Designing a minibinder against a pyridoxamine 5'-phosphate oxidase family protein

The target is a pyridoxamine 5'-phosphate oxidase family protein from Bacillota.

Target sequence: MRKAEREVFGIENFYRIALSGDVIVLAFNNGEYPYVLPVNYGCELRDDNLYFYFHGALEGNKYDFIYDNAKLTFEIDCNHELIVKYDKGYCTMAYDSIIGKGVLRELKDYDEIYKALNILVKHHHKDDDFKFNPAAISRTRVFEIKATNITGKSKK

Starting minibinder: GNSNVPITPEIQALLNDAMNQVVKKSGDEKLAKEIRKDFEPVIREYLSKGKNGSKDLLLDKMEAVIEKHMSRLSEPVVFVLGTFARHVALQ

Here is the predicted structure of the unmutated complex.
């Protein structure tokens, strides 16, 4: 049985793929070579728009590229599986992916930060008794990416 | 240092907003007054050092204030206070 690369359509399918991934790769225009930053993320489908959330330390060179209204391209891939085709003497890698554009915003509102950090934790931890300590809140910056122009692929 | 060093208008606005949110989320004005009273000397000490102030030390002391009251704080209130501490450090 042969599986082919298939384009995936619709925000609900993009969200399903996003929920399955661990790392979002962010790409920023740097004038020469793009700046590429992999981060752990959480995601939310809200009003038919896909949002990603990530956080970082208070300082760092990445903040030359991470600022309000910064434009980026992103990629998520997940559900990787090696498929061996014995009758044809080769193998291939199955996966799901999404690629899109986004606009970045730093979150400063108490309620927005609270929601975003809980979305981040829930994406990576299933433990309901996780508690934030004050340093985890006071020493982090929290960002939202509003995704646009999303394309999806499923290769089986 | 000088306990009468004025808190800047910018930090005062952040402090007022954070305490209003504590009252809104907890319903406890007395708690908000206690927390404000604990934050003010920490902030004044930091400001008294001018350019020599340590952001790490400021955050250590502000986190200690939050930790002091931890048993009386809901998680949303802890987020308000932690976010407030961050905003002060980024001034």
């Amino acid at each position: 049985m042969r599986k082919a690369e298939r384009e995936v359509f619709g925000i609900e399918n993009f969200y399903r793929i996003a929920l399955s991934g661990d790392v979002i790769v962010l790409a920023f225009n740097n004038g020469e070579y793009p700046y590429v930053l992999p981060v752990n993320y959480g995601c939310e489908l809200r009003d038919d728009n896909l949002y990603f959330y990530f956080h970082g330390a208070l300082e760092g060179n990445k903040y030359d590229f991470i600022y309000d209204n910064a434009k980026l391209t992103f990629e998520i891939d997940c559900n990787h599986e090696l498929i061996v085709k014995y009758d044809k003497g080769y193998c291939t890698m199955a996966y799901d992916s999404i690629i899109g554009k986004g606009v970045l915003r730093e979150l400063k509102d108490y309620d927005e930060i609270y929601k975003a950090l809980n979305i981040l934790v829930k994406h990576h931890h299933k433990d309901d008794d996780f508690k934030f300590n004050p340093a985890a809140i006071s020493r982090t910056r929290v960002f939202e990416i509003k995704a646009t122009n999303i394309t999806g692929k499923s290769k089986k | 240092g000088n306990s009468n060093v004025p808190i800047t208008p910018e930090i005062q606005a952040l402090l007022n907003d954070a305490m209003n949110q504590v009252v809104k989320k907890s319903g406890d004005e007395k708690l908000a007054k206690e927390i404000r009273k604990d934050f003010e000397p920490v902030i004044r000490e930091y400001l008294s050092k001018g350019k020599n102030g340590s952001k790490d030390l400021l955050l250590d002391k502000m986190e200690a204030v939050i930790e002091k009251h931890m048993s009386r704080l809901s998680e949303p209130v802890v987020f308000v206070l932690g976010t407030f501490a961050r905003h002060v450090a980024l001034q």

Every structure and every effect on binding described here comes from computer prediction, and none has been measured.

1. What happens with valine in place of the binder's Glu75? In the starting design, this glutamate on helix 4 packs against the target's Tyr114 and hydrogen bonds to it. Predicted affinity falls. Valine still touches Tyr114 but cannot make the hydrogen bond, and the binder's Pro76 loses contact with the same ring. The position probably suits a longer side chain with a polar tip. The starting design remains the template, meaning the best design so far, on which each candidate is built and against which it is compared.

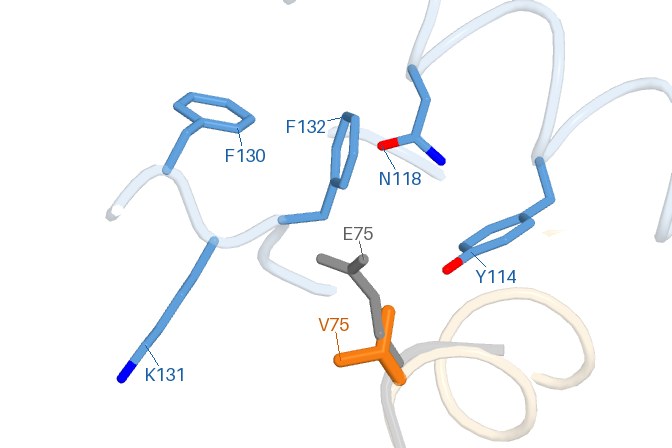
Valine in place of Glu75 near the target's Tyr114, Lys131 and Phe132, with the old side chain in gray, the new one in orange and target residues in blue. These views use one predicted model apiece and draw its polar contacts as dashes; the text goes by what most predictions agree on, which may be fewer bonds.

2. How does the binder fare with tyrosine in place of Leu59, a helix 3 residue that rests against the target's Arg139? Computed binding goes down. Tyrosine reaches the target's Leu58 and Ser138 as well as Arg139, and the binder's Arg86 gains a hydrogen bond to the backbone of target Ile137. However, the salt bridge from the binder's Asp56 to Arg139 disappears. The bulky ring may disturb the arrangement around that arginine.

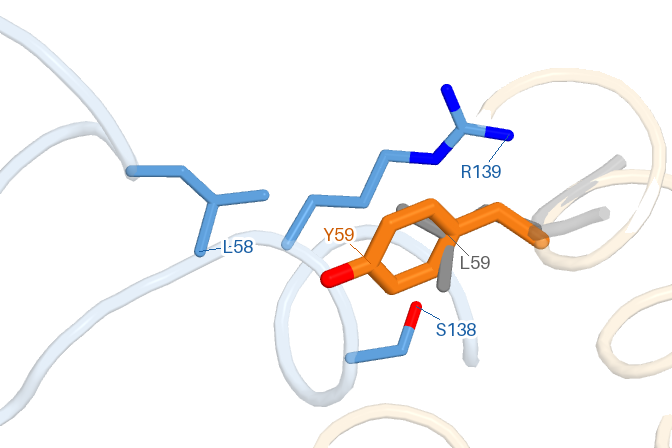
Tyrosine in place of Leu59, with the target's Leu58, Ser138 and Arg139.

3. What does serine in place of Thr83 do? This threonine on the binder's helix 4 packs against the target's Tyr110. Predicted affinity falls sharply. Serine only grazes the target's Lys108, Ile113 and Ile137, and contacts shift around target Pro134, which gains the binder's Val78 and loses Glu63. Serine keeps the hydroxyl but lacks threonine's methyl group, so that small nonpolar piece probably matters to the fit against Tyr110.

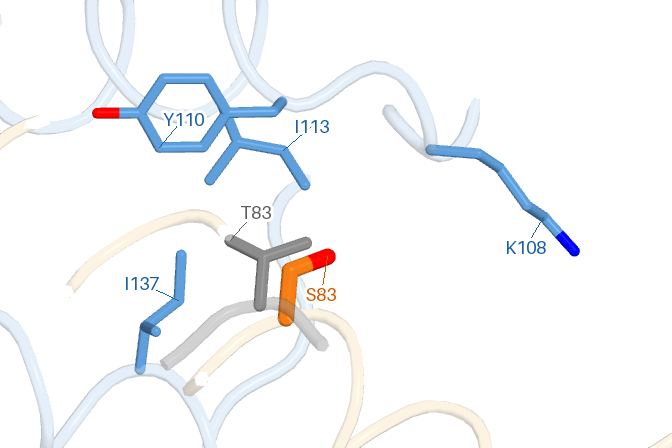
Serine in place of Thr83, among the target's Lys108, Tyr110, Ile113 and Ile137.

4. What follows from glutamine in place of the binder's Leu59, which lies against the target's Arg139? This candidate's computed binding goes down. Glutamine keeps the contact with Arg139 and adds a hydrogen bond to the backbone of target Ser138, so the contacts alone do not explain the drop. A compact, nonpolar leucine may simply suit this spot better than an amide, which must give up water to be buried.

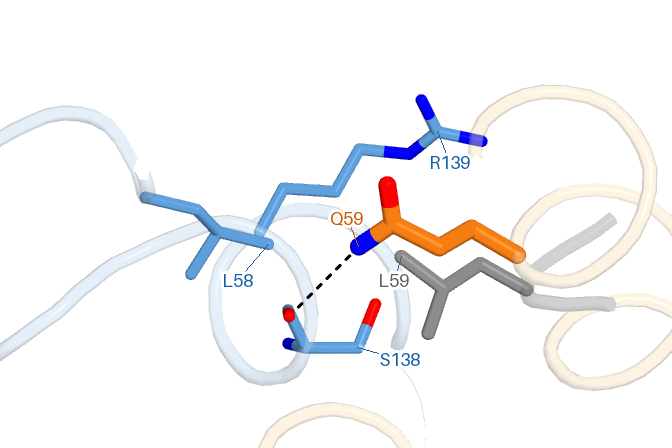
Glutamine in place of Leu59, beside the target's Ser138 and Arg139.

5. What is the effect of glutamate in place of Phe79? From the binder's helix 4, the phenylalanine reaches into a hydrophobic patch made of the target's Tyr114, Leu117, Phe132 and Ile137. The result is a large fall in predicted affinity. The binder can no longer be placed on the target with confidence, so its new contacts are unknown. Burying a negative charge among nonpolar side chains is costly, and that is the likely cause.

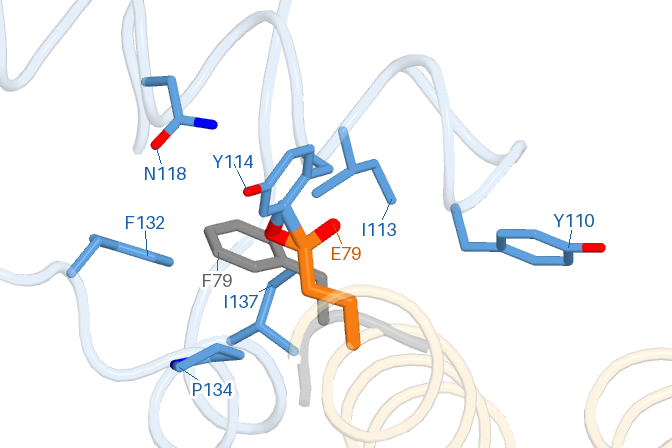
Glutamate in place of Phe79, with the target's Ile113, Tyr114, Phe132 and Ile137.

6. How does lysine in place of Thr83, the binder residue packed against the target's Tyr110, affect the complex? Computed binding goes down steeply. Lysine just brushes the target's Lys108 and Ile137, and the binder shifts position. On helix 1, its Gln21 leaves Tyr110 and its Lys25 loses a salt bridge to target Asp111, while contacts around target Pro134 rearrange. Together with the serine result, this suggests a close fit that threonine fills and a long, charged side chain does not.

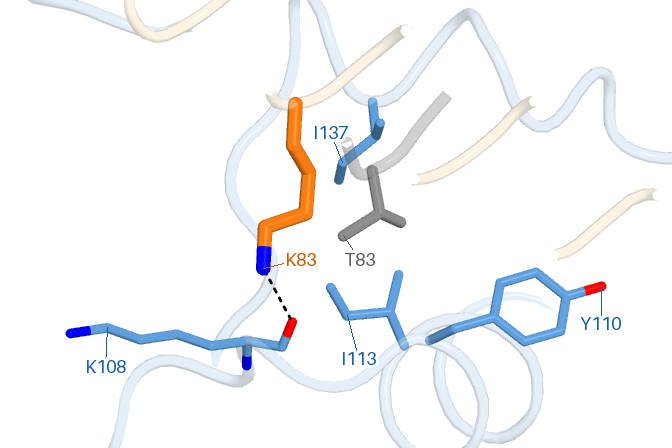
Lysine in place of Thr83, with the target's Lys108, Tyr110, Ile113 and Ile137.

7. What comes of alanine in place of Val80? This valine on the binder's helix 4 also leans on the target's Tyr110. Here predicted affinity falls. Alanine still touches the tyrosine, but its smaller side chain presumably covers less of the ring and packs more loosely.

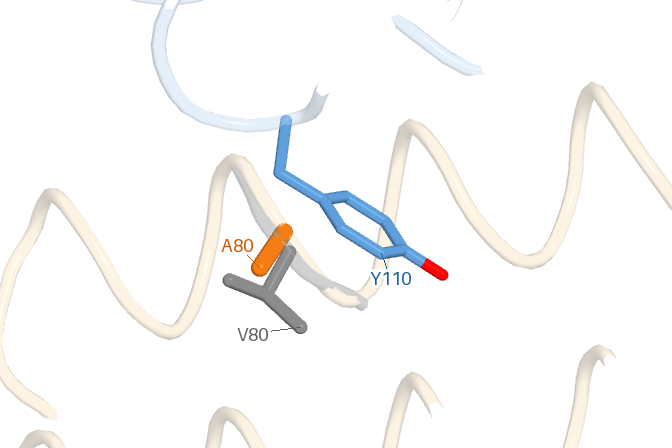
Alanine in place of Val80, next to the target's Tyr110.

8. What happens with glutamate in place of Asp56, which forms a salt bridge from the binder's helix 3 to the target's Arg139? Computed binding stays about level, and the mutation is not carried forward. The longer side chain keeps the charge but makes only marginal contact with Arg139. This bridge may be dispensable because the binder's Asp60 and Glu63 pair with the same arginine.

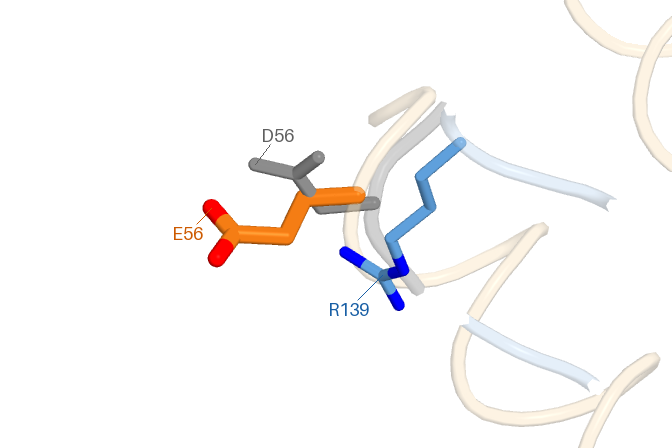
Glutamate in place of Asp56, near the target's Arg139.

9. How does the binder respond to aspartate in place of Leu59, the side chain lying along the target's Arg139? Predicted affinity falls a long way. No reliable placement of the binder emerges, even though an acid might seem a natural partner for arginine. Aspartate removes nonpolar surface and adds negative charge beside the binder's Asp56, Asp60 and Glu63, either of which could be responsible. Along with tyrosine and glutamine, it points to a preference for a medium-sized aliphatic residue.

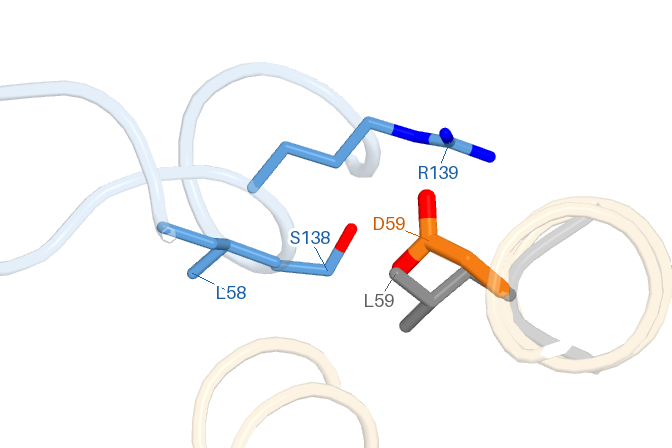
Aspartate in place of Leu59, laid onto the template's pose, with the target's Leu58, Ser138 and Arg139.

10. What does tyrosine in place of Lys25 do? The lysine, on the binder's helix 1, makes a salt bridge with the target's Asp111. With this mutation, computed binding goes down. Tyrosine hydrogen bonds to the same aspartate, but a neutral hydroxyl is probably a poorer partner for it than a positive charge.

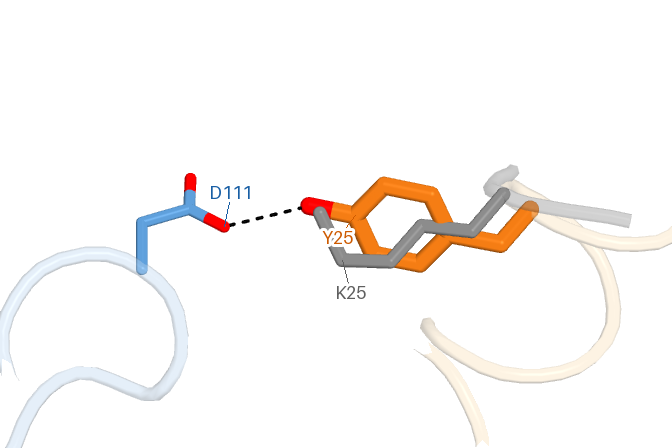
Tyrosine in place of Lys25, facing the target's Asp111.

11. What is the effect of methionine in place of Glu63? This glutamate on the binder's helix 3 packs against the target's Pro134 and Ala135, hydrogen bonds to Ser138 and forms a salt bridge with Arg139. Predicted affinity is essentially unchanged, and the template keeps its glutamate. Methionine retains the packing but neither polar interaction. Elsewhere, the binder's Val78 meets Pro134, and its Phe84 and His87 meet target Tyr110, while contacts with the target's Tyr114 and Leu58 are lost. The gains may offset the losses, or the polar tip may add little.

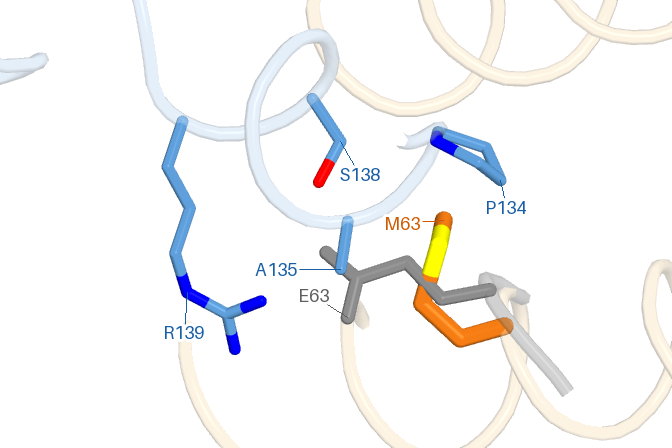
Methionine in place of Glu63, with the target's Pro134, Ala135, Ser138 and Arg139.

12. What follows from valine in place of Ala18, a residue on the binder's helix 1 that only skims the target's Tyr110? Computed binding goes down. Valine makes no closer contact with the tyrosine, so the interface offers no clear explanation. One possibility is that valine, which favors helices less than alanine does, unsettles the binder itself.

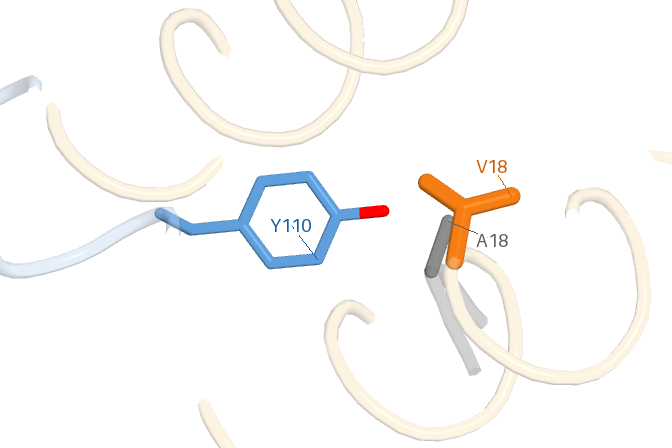
Valine in place of Ala18, near the target's Tyr110.

13. How does the binder fare with glutamine in place of Glu75, which packs against and hydrogen bonds to the target's Tyr114? Predicted affinity rises, and this candidate becomes the template. Glutamine packs against Tyr114 and the target's Lys131, and its hydrogen bond goes to the backbone of target Phe132. The amide keeps the reach and polarity that valine lacked and, unlike a carboxylate, can donate a hydrogen bond, which may explain its fit against this loop.

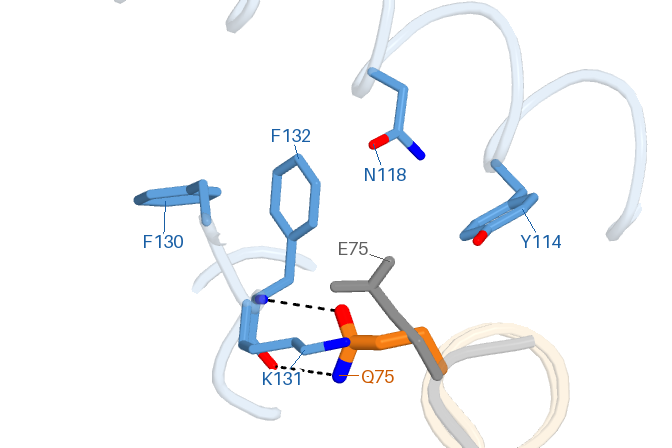
Glutamine in place of Glu75, with the target's Tyr114, Lys131 and Phe132.

14. What comes of proline in place of Phe79? In the new template, this binder residue contacts the target's Ile113, Tyr114, Leu117, Phe132 and Ile137. Computed binding goes down by a wide margin. Proline reaches only Tyr114 and Ile137. The binder's Asp17 also loses a hydrogen bond to target Tyr110, and its Glu63 and Glu67 leave target Pro134 as Val78 moves in. Proline covers less of the patch and, lacking a backbone NH, may distort helix 4.

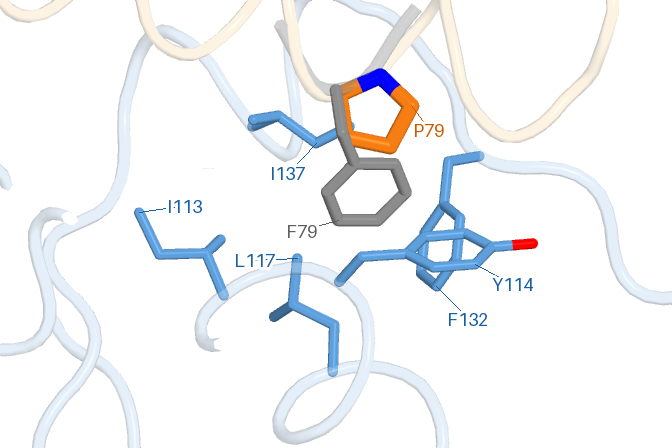
Proline in place of Phe79, with the target's Ile113, Tyr114, Leu117, Phe132 and Ile137.

15. What does proline in place of Glu63 do, where the binder's glutamate packs on the target's Pro134 and Ala135 and makes polar contacts with Ser138 and Arg139? Predicted affinity falls. Proline keeps only the packing. Despite some new contacts nearby, the binder also loses the links from Asp56 to Arg139, Glu67 to Pro134 and Asp17 to target Tyr110. Since methionine gave up the same polar contacts at no clear cost, strain in helix 3 is the likelier cause.

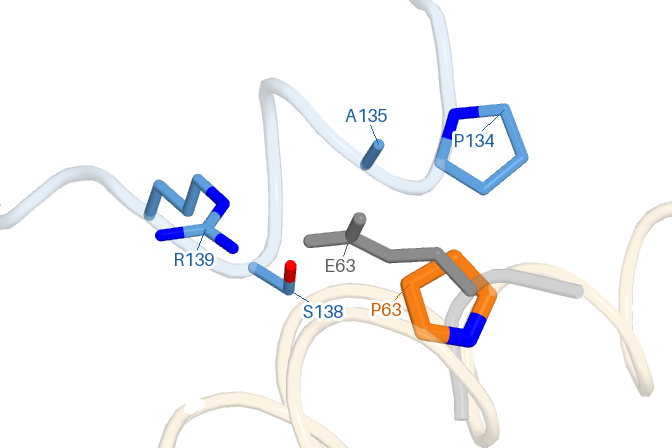
Proline in place of Glu63, beside the target's Pro134, Ala135, Ser138 and Arg139.

16. What happens with valine in place of the binder's Phe79, which sits among the target's Ile113, Tyr114, Leu117, Phe132 and Ile137? Computed binding goes up, and Val79 joins Gln75 in the template. Valine touches all the same residues, and the binder's Gln75 now packs against Phe132, although its Asp17 loses the hydrogen bond to target Tyr110. The patch evidently needs no aromatic ring. A smaller hydrophobic side chain may let helix 4 settle more comfortably, without glutamate's charge or proline's backbone strain.

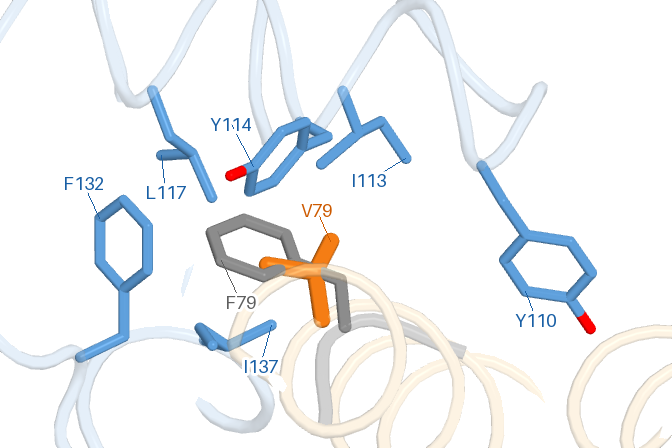
Valine in place of Phe79, among the target's Ile113, Tyr114, Leu117, Phe132 and Ile137.

17. What is the effect of lysine in place of Arg86? In the template, this arginine on the binder's helix 4 packs against the target's Leu58, Ser138 and Arg141 and hydrogen bonds to the backbone of Thr140. Predicted affinity rises, and the mutation is carried forward. Lysine keeps these interactions except the one with Arg141, while the binder's Val79 loses touch with target Leu117. No new contact accounts for the gain, but a slimmer side chain may fit better and keep its positive charge farther from Arg141.

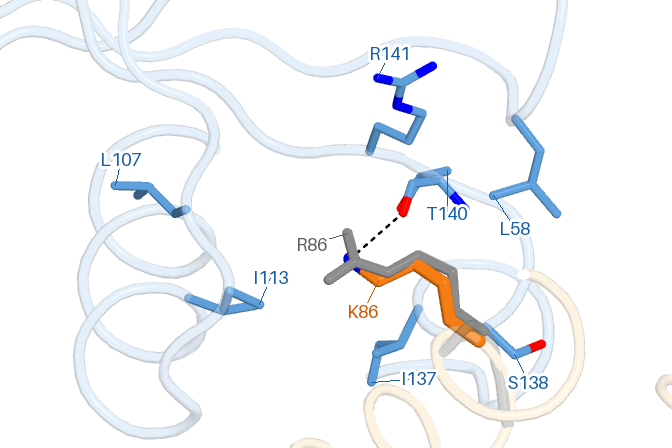
Lysine in place of Arg86, with the target's Leu58, Ser138, Thr140 and Arg141.

The best design overall carries Gln75, Val79 and Lys86, all on helix 4. Its predicted affinity is far above that of the starting design, and its interface is modelled with confidence.

Final minibinder: GNSNVPITPEIQALLNDAMNQVVKKSGDEKLAKEIRKDFEPVIREYLSKGKNGSKDLLLDKMEAVIEKHMSRLSQPVVVVLGTFAKHVALQ

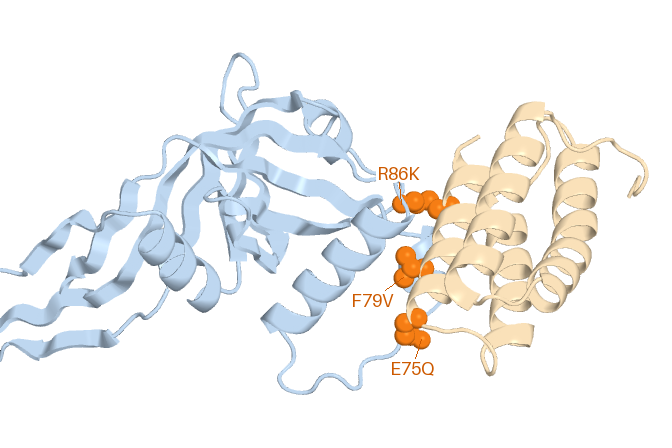
The whole final complex, with the target in pale blue, the binder in pale orange and the side chains that differ from the start as orange spheres.

For this target, the predictions favor a binder whose helix 4 lies snugly across the hydrophobic surface. They favor a compact nonpolar residue such as valine at binder position 79, facing the target's Ile113, Tyr114, Phe132 and Ile137, with Val80 and Thr83 packed against target Tyr110. On either side, they favor long side chains that hydrogen bond to the target's backbone: Gln75 to Phe132, and Lys86 to Thr140.

On helix 3, the predictions favor Leu59 against the target's Arg139, with acidic residues nearby, though binder positions 56 and 63 allow some variation. On helix 1, they favor a positive charge at position 25, opposite target Asp111, and alanine over valine at 18. The changes to avoid, for predicted binding, are a negative charge at 59 or 79, a bulky or polar residue at 59, a smaller side chain at 80 or 83, lysine at 83, valine at 75, and proline at the helical positions 63 and 79.